Side-chain changes in a nanobody against a Variovorax single-stranded DNA-binding protein

The target was a single-stranded DNA-binding protein from an unclassified Variovorax, possibly just one domain of it. The modelled site comprised a helix, the loop and strand following it, and nearby residues from toward both ends of the chain.

Target sequence: MIVFGNIAAQPEKKTARESGKEYYTLRLAENQGKDANRTTTWYDVVAFISEMEADMLNKGMLVKVMGVLNAETYQRKSDSTWTSALKIRAFKVEPYEPKPRPQQDGGDDSQG

Starting nanobody (VHH): EVQLVESGGGLVQAGGSLRLSCVASGITISGHTMAWYRQPPGNERDWVATILLDRTVYADSVKGRFTVSRDNAKNTLYLQMNSLEPEDTATYYCWDKKNNIWGQGTLVTVSS

Co-folded model of the target and the binder:
Amino acid sequence: MIVFGNIAAQPEKKTARESGKEYYTLRLAENQGKDANRTTTWYDVVAFISEMEADMLNKGMLVKVMGVLNAETYQRKSDSTWTSALKIRAFKVEPYEPKPRPQQDGGDDSQG
Amino acid sequence: EVQLVESGGGLVQAGGSLRLSCVASGITISGHTMAWYRQPPGNERDWVATILLDRTVYADSVKGRFTVSRDNAKNTLYLQMNSLEPEDTATYYCWDKKNNIWGQGTLVTVSS
């Protein structure tokens, strides 16, 4: 699975209690659609990446995240409603620089 | 005392250039992940660029116009800004990610 989104807060370093393995957590905002139809999908990312890779990541960056998606269903304590958290177990997180899109034929079938 | 001090801001006409400096004192910034952020009037602080060693990453809005560099001998981070546009008007901040230290900012105003 690949997700493109903006880092919403500085990544945090964590240590798994059982294994002692170091990892990073980050909050990712994926925007889809345009203008009035724009929606944001939020992900909680757990990234198993190097310290050098993580250090390059900053709040506001557009990143490409590669990993496994899992939806966790839980009950909110504030109002007892059920909701889902989208979680990614990522093995790669890298800054993404989209190429300038070539001029697209305007979607008209009349263009040659 | 540990601090970062930005300078080089000012009033410039559209199409012009400015070079911002961020001088560090009380710390050595060599090898640190450093970043530039900017805060347009009435808006939140936006990410501009990040540098770690010889790796640089830029926000889409500035790519090809802005260049971040570092002079370790002078303990200084630079932001070269070319082809400036009115939307580049903001207070520019440097950030030492390793120590979580911000400068006080330097104002850049781009007139049309």

All structures and binding effects here were computed with a model rather than measured. Numbering is sequential along each chain, not an antibody scheme, and residues belong to the binder unless identified as the target's. Each variant was made from the current lead, initially the starting nanobody.

Variant 1. Relative to the start, Thr28Ser, Val57Ala and Asn100Asp made the predicted interaction weaker. Of these positions, only Val57 in CDR2 had made steady contact, lying against target Met56, Pro95 and Glu97. Alanine probably covered less of that patch, though no reliable pose emerged to confirm it.

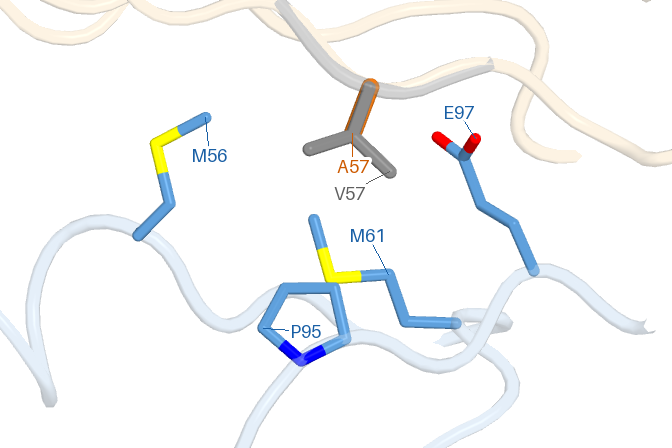
Val57Ala overlaid on the earlier pose, with the old side chain gray, the new one orange, and target Met56, Met61, Pro95 and Glu97 blue. Dashes in these pictures mark polar contacts in a single prediction; the text follows the consensus of the predictions, so the two can differ.

Variant 2. With Ala35His, Thr50His and Tyr58His, modelled binding worsened sharply. Thr50 had hydrogen-bonded to target Asn58 and rested against target Met56 and Met61, while Ala35 and Tyr58 only grazed the site. The new geometry was uncertain, but histidines at 35 and 50 may have crowded target Asn58.

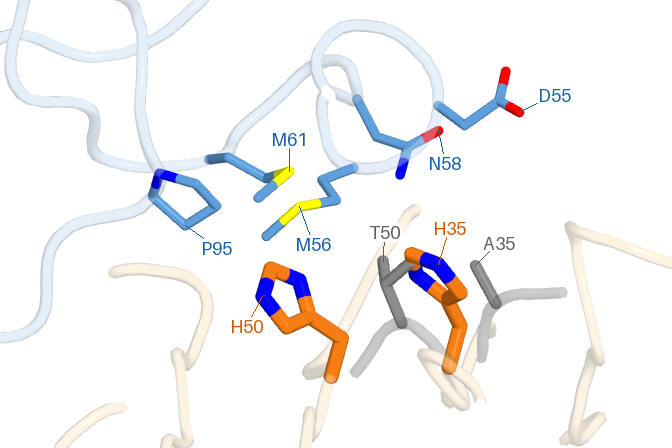
Thr50His and Ala35His beside target Met56, Asn58 and Met61.

Variant 3. Given His32Lys, Leu53Gly and Arg55Ile, the nanobody was expected to bind far less strongly. Only Arg55 had steadily touched the target, at its Met56, and the variant could not be placed reliably. The contacts explained little, although glycine might have loosened CDR2.

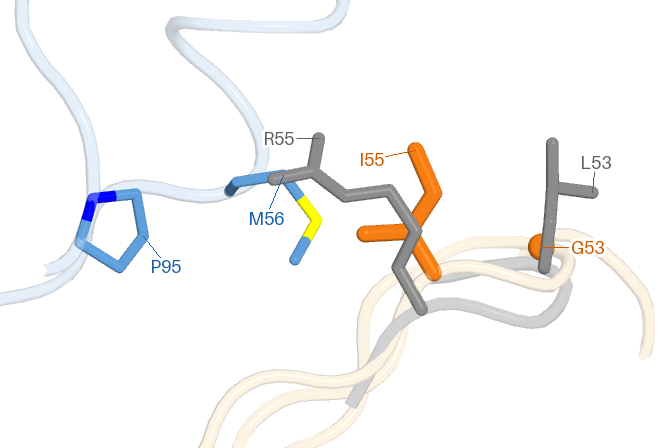
Arg55Ile and Leu53Gly near target Met56 and Pro95.

Variant 4. The binder with Thr33Ser, Leu52Phe and Thr56Val was predicted to outbind the current lead by a wide margin. Leu52 had reached only target Met56, whereas Phe52 spread across Met52, Asp55 and Met56 of the target helix. Ser33 in CDR1 hydrogen-bonded to the backbone of target Asp55, a residue Thr33 had also bonded, and position 56 stayed marginal. Elsewhere, Arg55 gained contact with target Pro95 and Trp95 with target Asn58, while Thr50 lost target Met61. An aromatic ring suits flexible, sulfur-containing methionines, making Phe52 a plausible contributor, but its effect was not isolated. All three changes were carried forward.

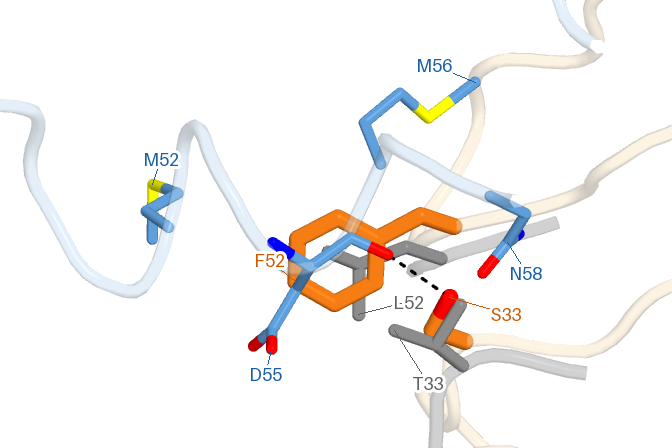
Leu52Phe and Thr33Ser with target Met52, Asp55 and Met56.

Variant 5. All told, the Phe52Leu, Arg55Ala and Val57Glu variant bound far more weakly in the model. It gave up the ring on the target helix and Arg55's reach to target Met56 and Pro95. Val57 had sat among target Met56, Met61, Pro95 and Glu97, so a carboxylate there would presumably face both nonpolar surface and a like charge. No dependable structure was available to check this.

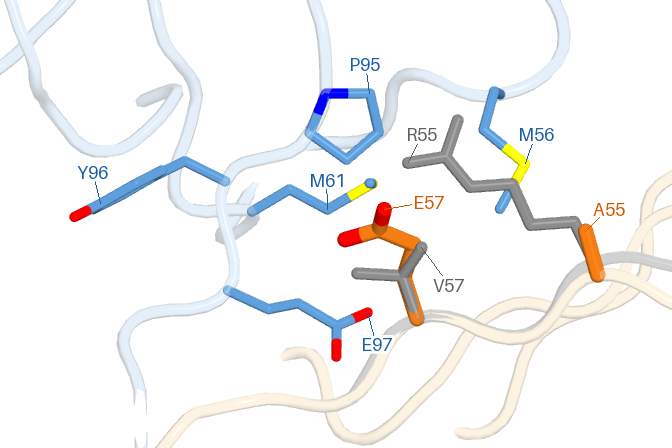
Val57Glu and Arg55Ala overlaid near target Met56, Pro95 and Glu97.

Variant 6. Compared with the current lead, Ser33Gln, Arg55Lys and Lys97His made the computed interaction much weaker. Lys97 in CDR3 had hydrogen-bonded to target Asn58 and to the target backbone at Ala54, Asp55 and Leu57. Lysine's amine suits the exposed carbonyls at a helix end, which a shorter, mostly neutral histidine would probably serve poorly. The variant's own contacts remained unresolved.

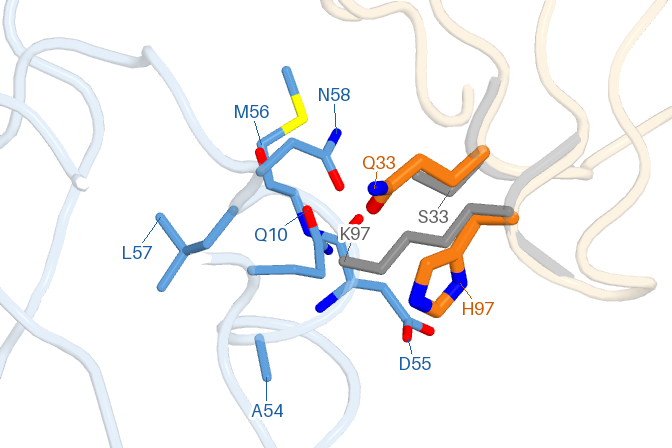
Lys97His and Ser33Gln overlaid near target Ala54, Asp55, Leu57 and Asn58.

Variant 7. With Ser30Arg, Arg55Met and Val57Trp, predicted binding improved. Trp57 met the same target residues as valine had (Met56, Met61, Pro95 and Glu97), and its broad indole may have covered them more fully. Met55 only brushed target Met56, giving up arginine's packing, and position 30 made no lasting contact either way. Thr50 traded target Met56 for Met61, and Lys97 stopped packing against target Asp55 but kept its hydrogen bonds. Credit could not be assigned to one change, and all three entered the current lead.

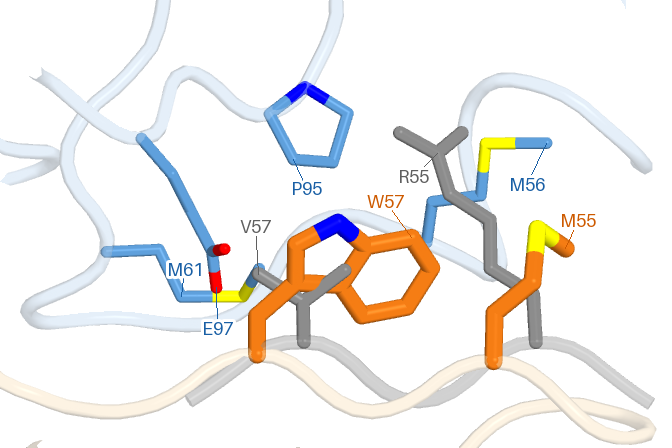
Val57Trp and Arg55Met with target Met56, Met61, Pro95 and Glu97.

Variant 8. Once changed by Ser33Asn, Thr50Lys and Tyr58Ser, the binder was expected to bind much less strongly. Ser33 and Thr50 had offered compact hydrogen-bonding groups to target Asp55 and Asn58, respectively. Larger replacements may not have fitted, especially a charged lysine beside target Met61, though the model settled on no clear arrangement.

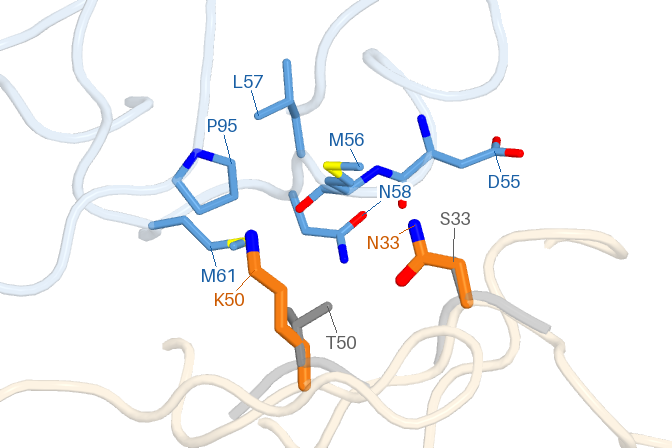
Thr50Lys and Ser33Asn overlaid near target Asp55, Asn58 and Met61.

Variant 9. The binder with Ser33Tyr, Phe52Lys and Trp57Asn fell far short of the current lead in predicted binding. Both rings flanking target Met56 became polar side chains, and the serine against target Asp55 became bulky. Lost hydrophobic cover was a reasonable explanation, but the new contacts could not be trusted.

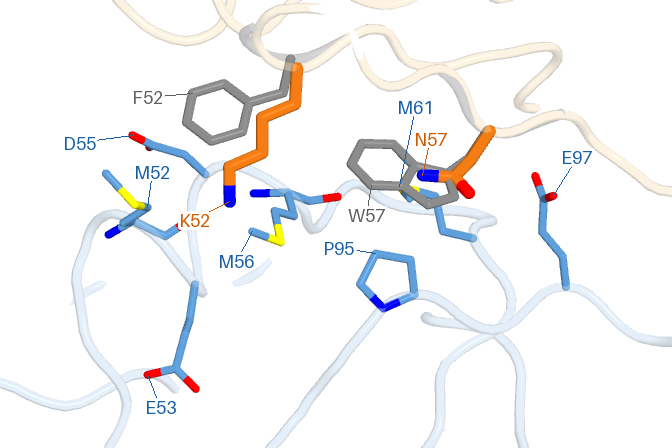
Trp57Asn and Phe52Lys overlaid near target Met52, Met56, Met61 and Pro95.

Variant 10. Overall, the Thr50Trp, Trp95Ser and Lys97Asn variant was computed to bind far more weakly. Trp95 had lain against target Gln10 and Asn58, and Lys97 had reached the end of the target helix. Serine and asparagine were probably too short for those jobs, and tryptophan possibly too large at 50. Its placement was uncertain.

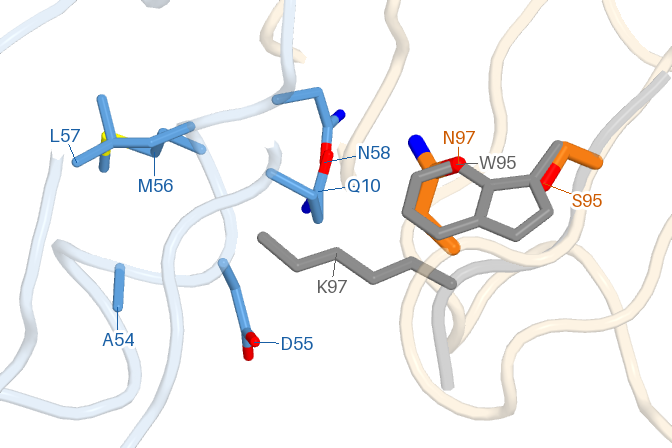
Lys97Asn and Trp95Ser overlaid near target Gln10, Asp55 and Asn58.

Variant 11. Against the current lead, Met55Phe, Trp95Lys and Lys97Met weakened the predicted interaction greatly. Methionine approaches lysine's length but has no amine to donate hydrogen bonds to the target backbone. Trp95's flat surface against target Gln10 and Asn58 went too, so either loss could have mattered, and no convincing pose distinguished them.

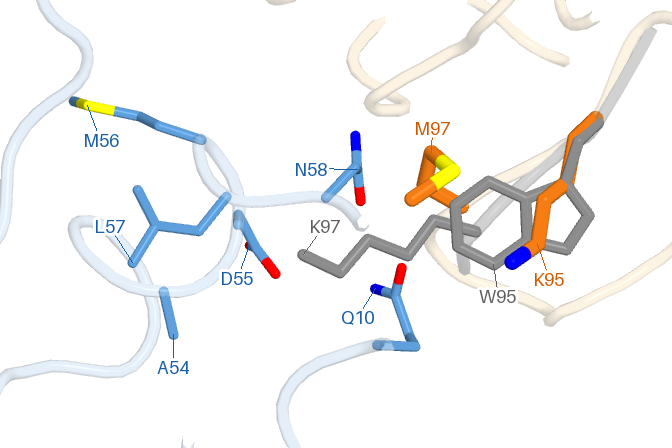
Lys97Met and Trp95Lys overlaid near target Gln10, Ala54, Leu57 and Asn58.

Variant 12. With Ser33Tyr, Ala35Thr and Thr50Ser, modelled binding dropped steeply. Serine kept the hydroxyl at 50 but lacked the methyl that may have touched target Met61. The more drastic change was tyrosine at 33, which might have collided with the target around Asp55, although the complex was too uncertain to tell.

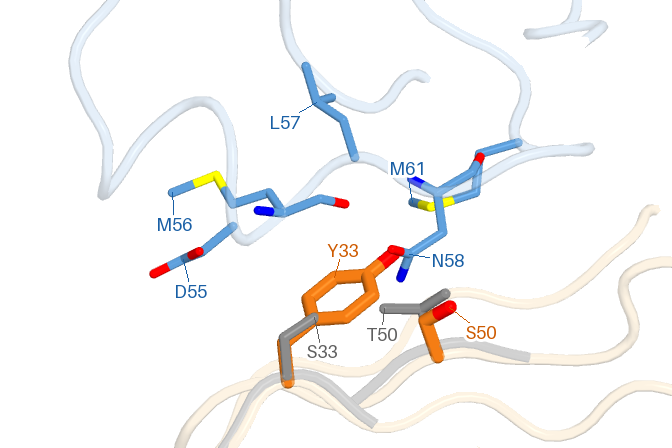
Ser33Tyr and Thr50Ser overlaid near target Asp55, Asn58 and Met61.

Variant 13. Carrying His32Leu, Ser33Thr and Trp57Ala, the nanobody was predicted to bind much less tightly. His32 had no stable contact, and threonine at 33 had fitted against target Asp55 in the starting design. Without a credible pose, suspicion fell mainly on removing the indole from the patch around target Met61 and Pro95.

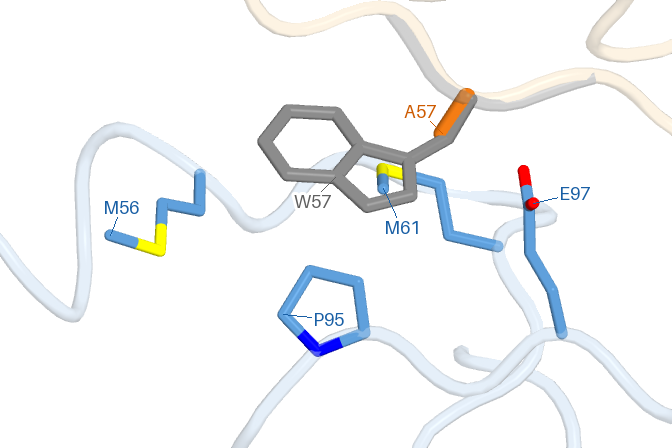
Trp57Ala overlaid near target Met56, Met61, Pro95 and Glu97.

Variant 14. The binder with Arg30Ser, Phe52Leu and Trp57Ala badly underperformed the current lead in the model. Position 30 stayed out of contact and Leu52 kept phenylalanine's partners, but Ala57 retained only target Pro95. Tyr37 also lost its hydrogen bond to the backbone of target Lys59, and Trp95 lost target Asn58. This suggested that bulk at 57 helped seat the wider interface.

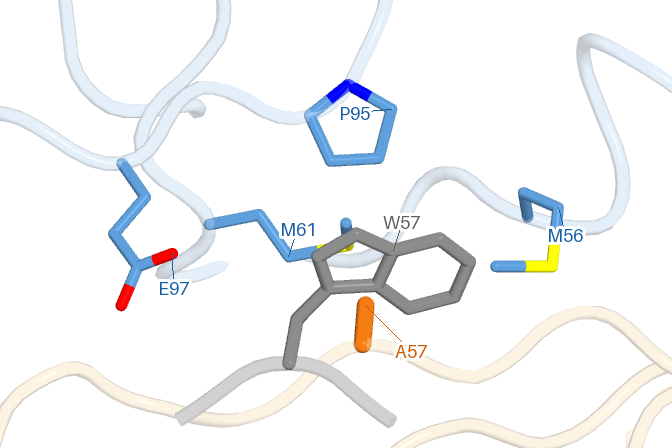
Trp57Ala with target Met56, Met61, Pro95 and Glu97.

Variant 15. Taken together, Thr50His, Tyr58Arg and Trp95Asn gave far weaker computed binding. Thr50 and Trp95 had both engaged target Asn58, so replacing them probably disturbed its surroundings. Arginine at 58 could in principle pair with target Glu97, which Tyr58 had skimmed, but no reliable structure supported that.

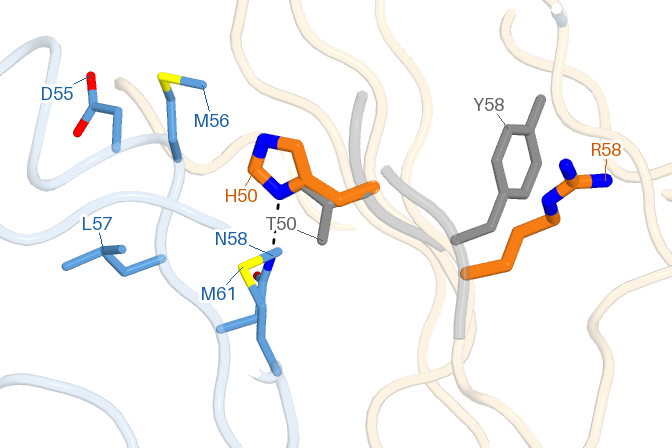
Thr50His and Tyr58Arg with target Met56, Asn58 and Met61.

Variant 16. Relative to the current lead, Thr50Ile, Tyr58Glu and Trp95Met made the modelled interaction much weaker. Isoleucine is branched like threonine but has no hydroxyl to offer target Asn58. Glu58 may have repelled target Glu97, and Met95 lacked a ring to lay against target Gln10. The binding geometry was again in doubt.

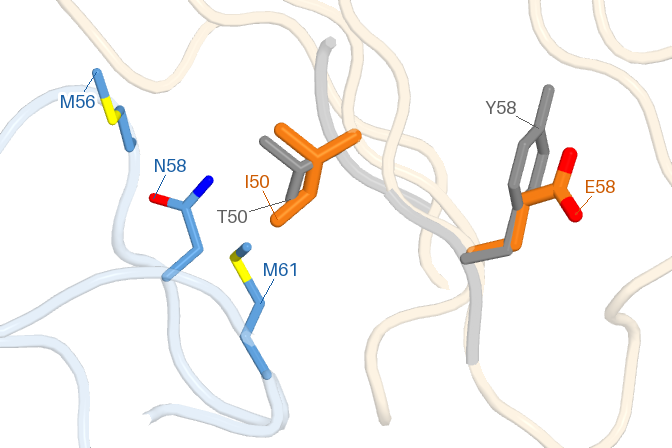
Thr50Ile and Tyr58Glu overlaid near target Met56, Asn58 and Met61.

Variant 17. With Phe52Leu, Val56Thr and Trp57Ala, predicted binding worsened greatly. Leu52 lost target Met52, Ala57 merely grazed the patch tryptophan had covered, and position 56 remained peripheral. The salt bridge from Lys63 to target Glu97 disappeared, as did Trp95's contact with target Asn58. As in variant 14, shrinking both aromatics seemed to loosen contacts beyond their own.

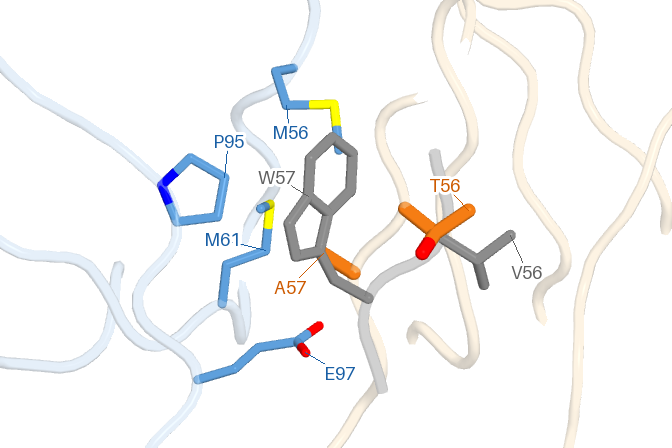
Trp57Ala and Val56Thr with target Met56, Met61, Pro95 and Glu97.

The best design overall was variant 7, carrying Ser30Arg, Thr33Ser, Leu52Phe, Arg55Met, Thr56Val and Val57Trp. It was predicted to bind far better than the start, with moderate confidence in the modelled interface.

Final sequence: EVQLVESGGGLVQAGGSLRLSCVASGITIRGHSMAWYRQPPGNERDWVATIFLDMVWYADSVKGRFTVSRDNAKNTLYLQMNSLEPEDTATYYCWDKKNNIWGQGTLVTVSS

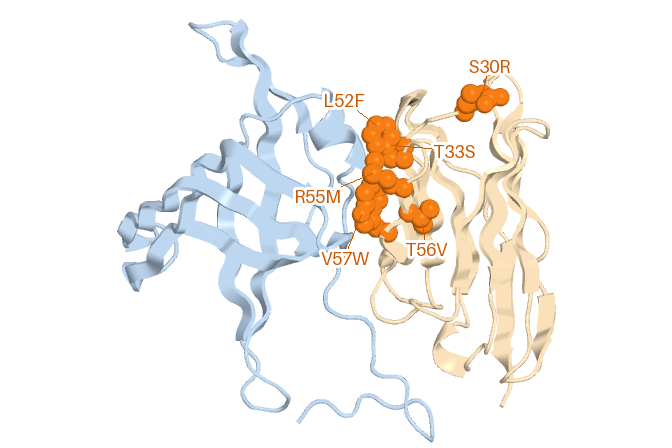
The whole final complex, with the target pale blue, the binder pale orange, and side chains that differ from the start as orange spheres.

For this target, the predictions favored aromatic cover over a methionine-rich surface: Phe52 on target Met52 and Met56, and Trp57 across target Met56, Met61 and Pro95. Beside them, they favored small hydroxyl residues, with Ser33 at target Asp55 and Thr50 at target Asn58. In CDR3, they favored keeping Trp95 against target Gln10 and Asn58, and Lys97 donating hydrogen bonds at the helix end. The framework added untested contacts, from Tyr37 to target Lys59, Trp47 to target Gly60 and Met61, Asp60 to target Arg101, and Lys63 to target Glu97.

The predictions disfavored variants with alanine or polar residues at 57, bulky residues at 33 or 50, or replacements for Phe52, Thr50, Trp95 or Lys97. Because every variant combined changes, each of these single-position preferences remained an inference.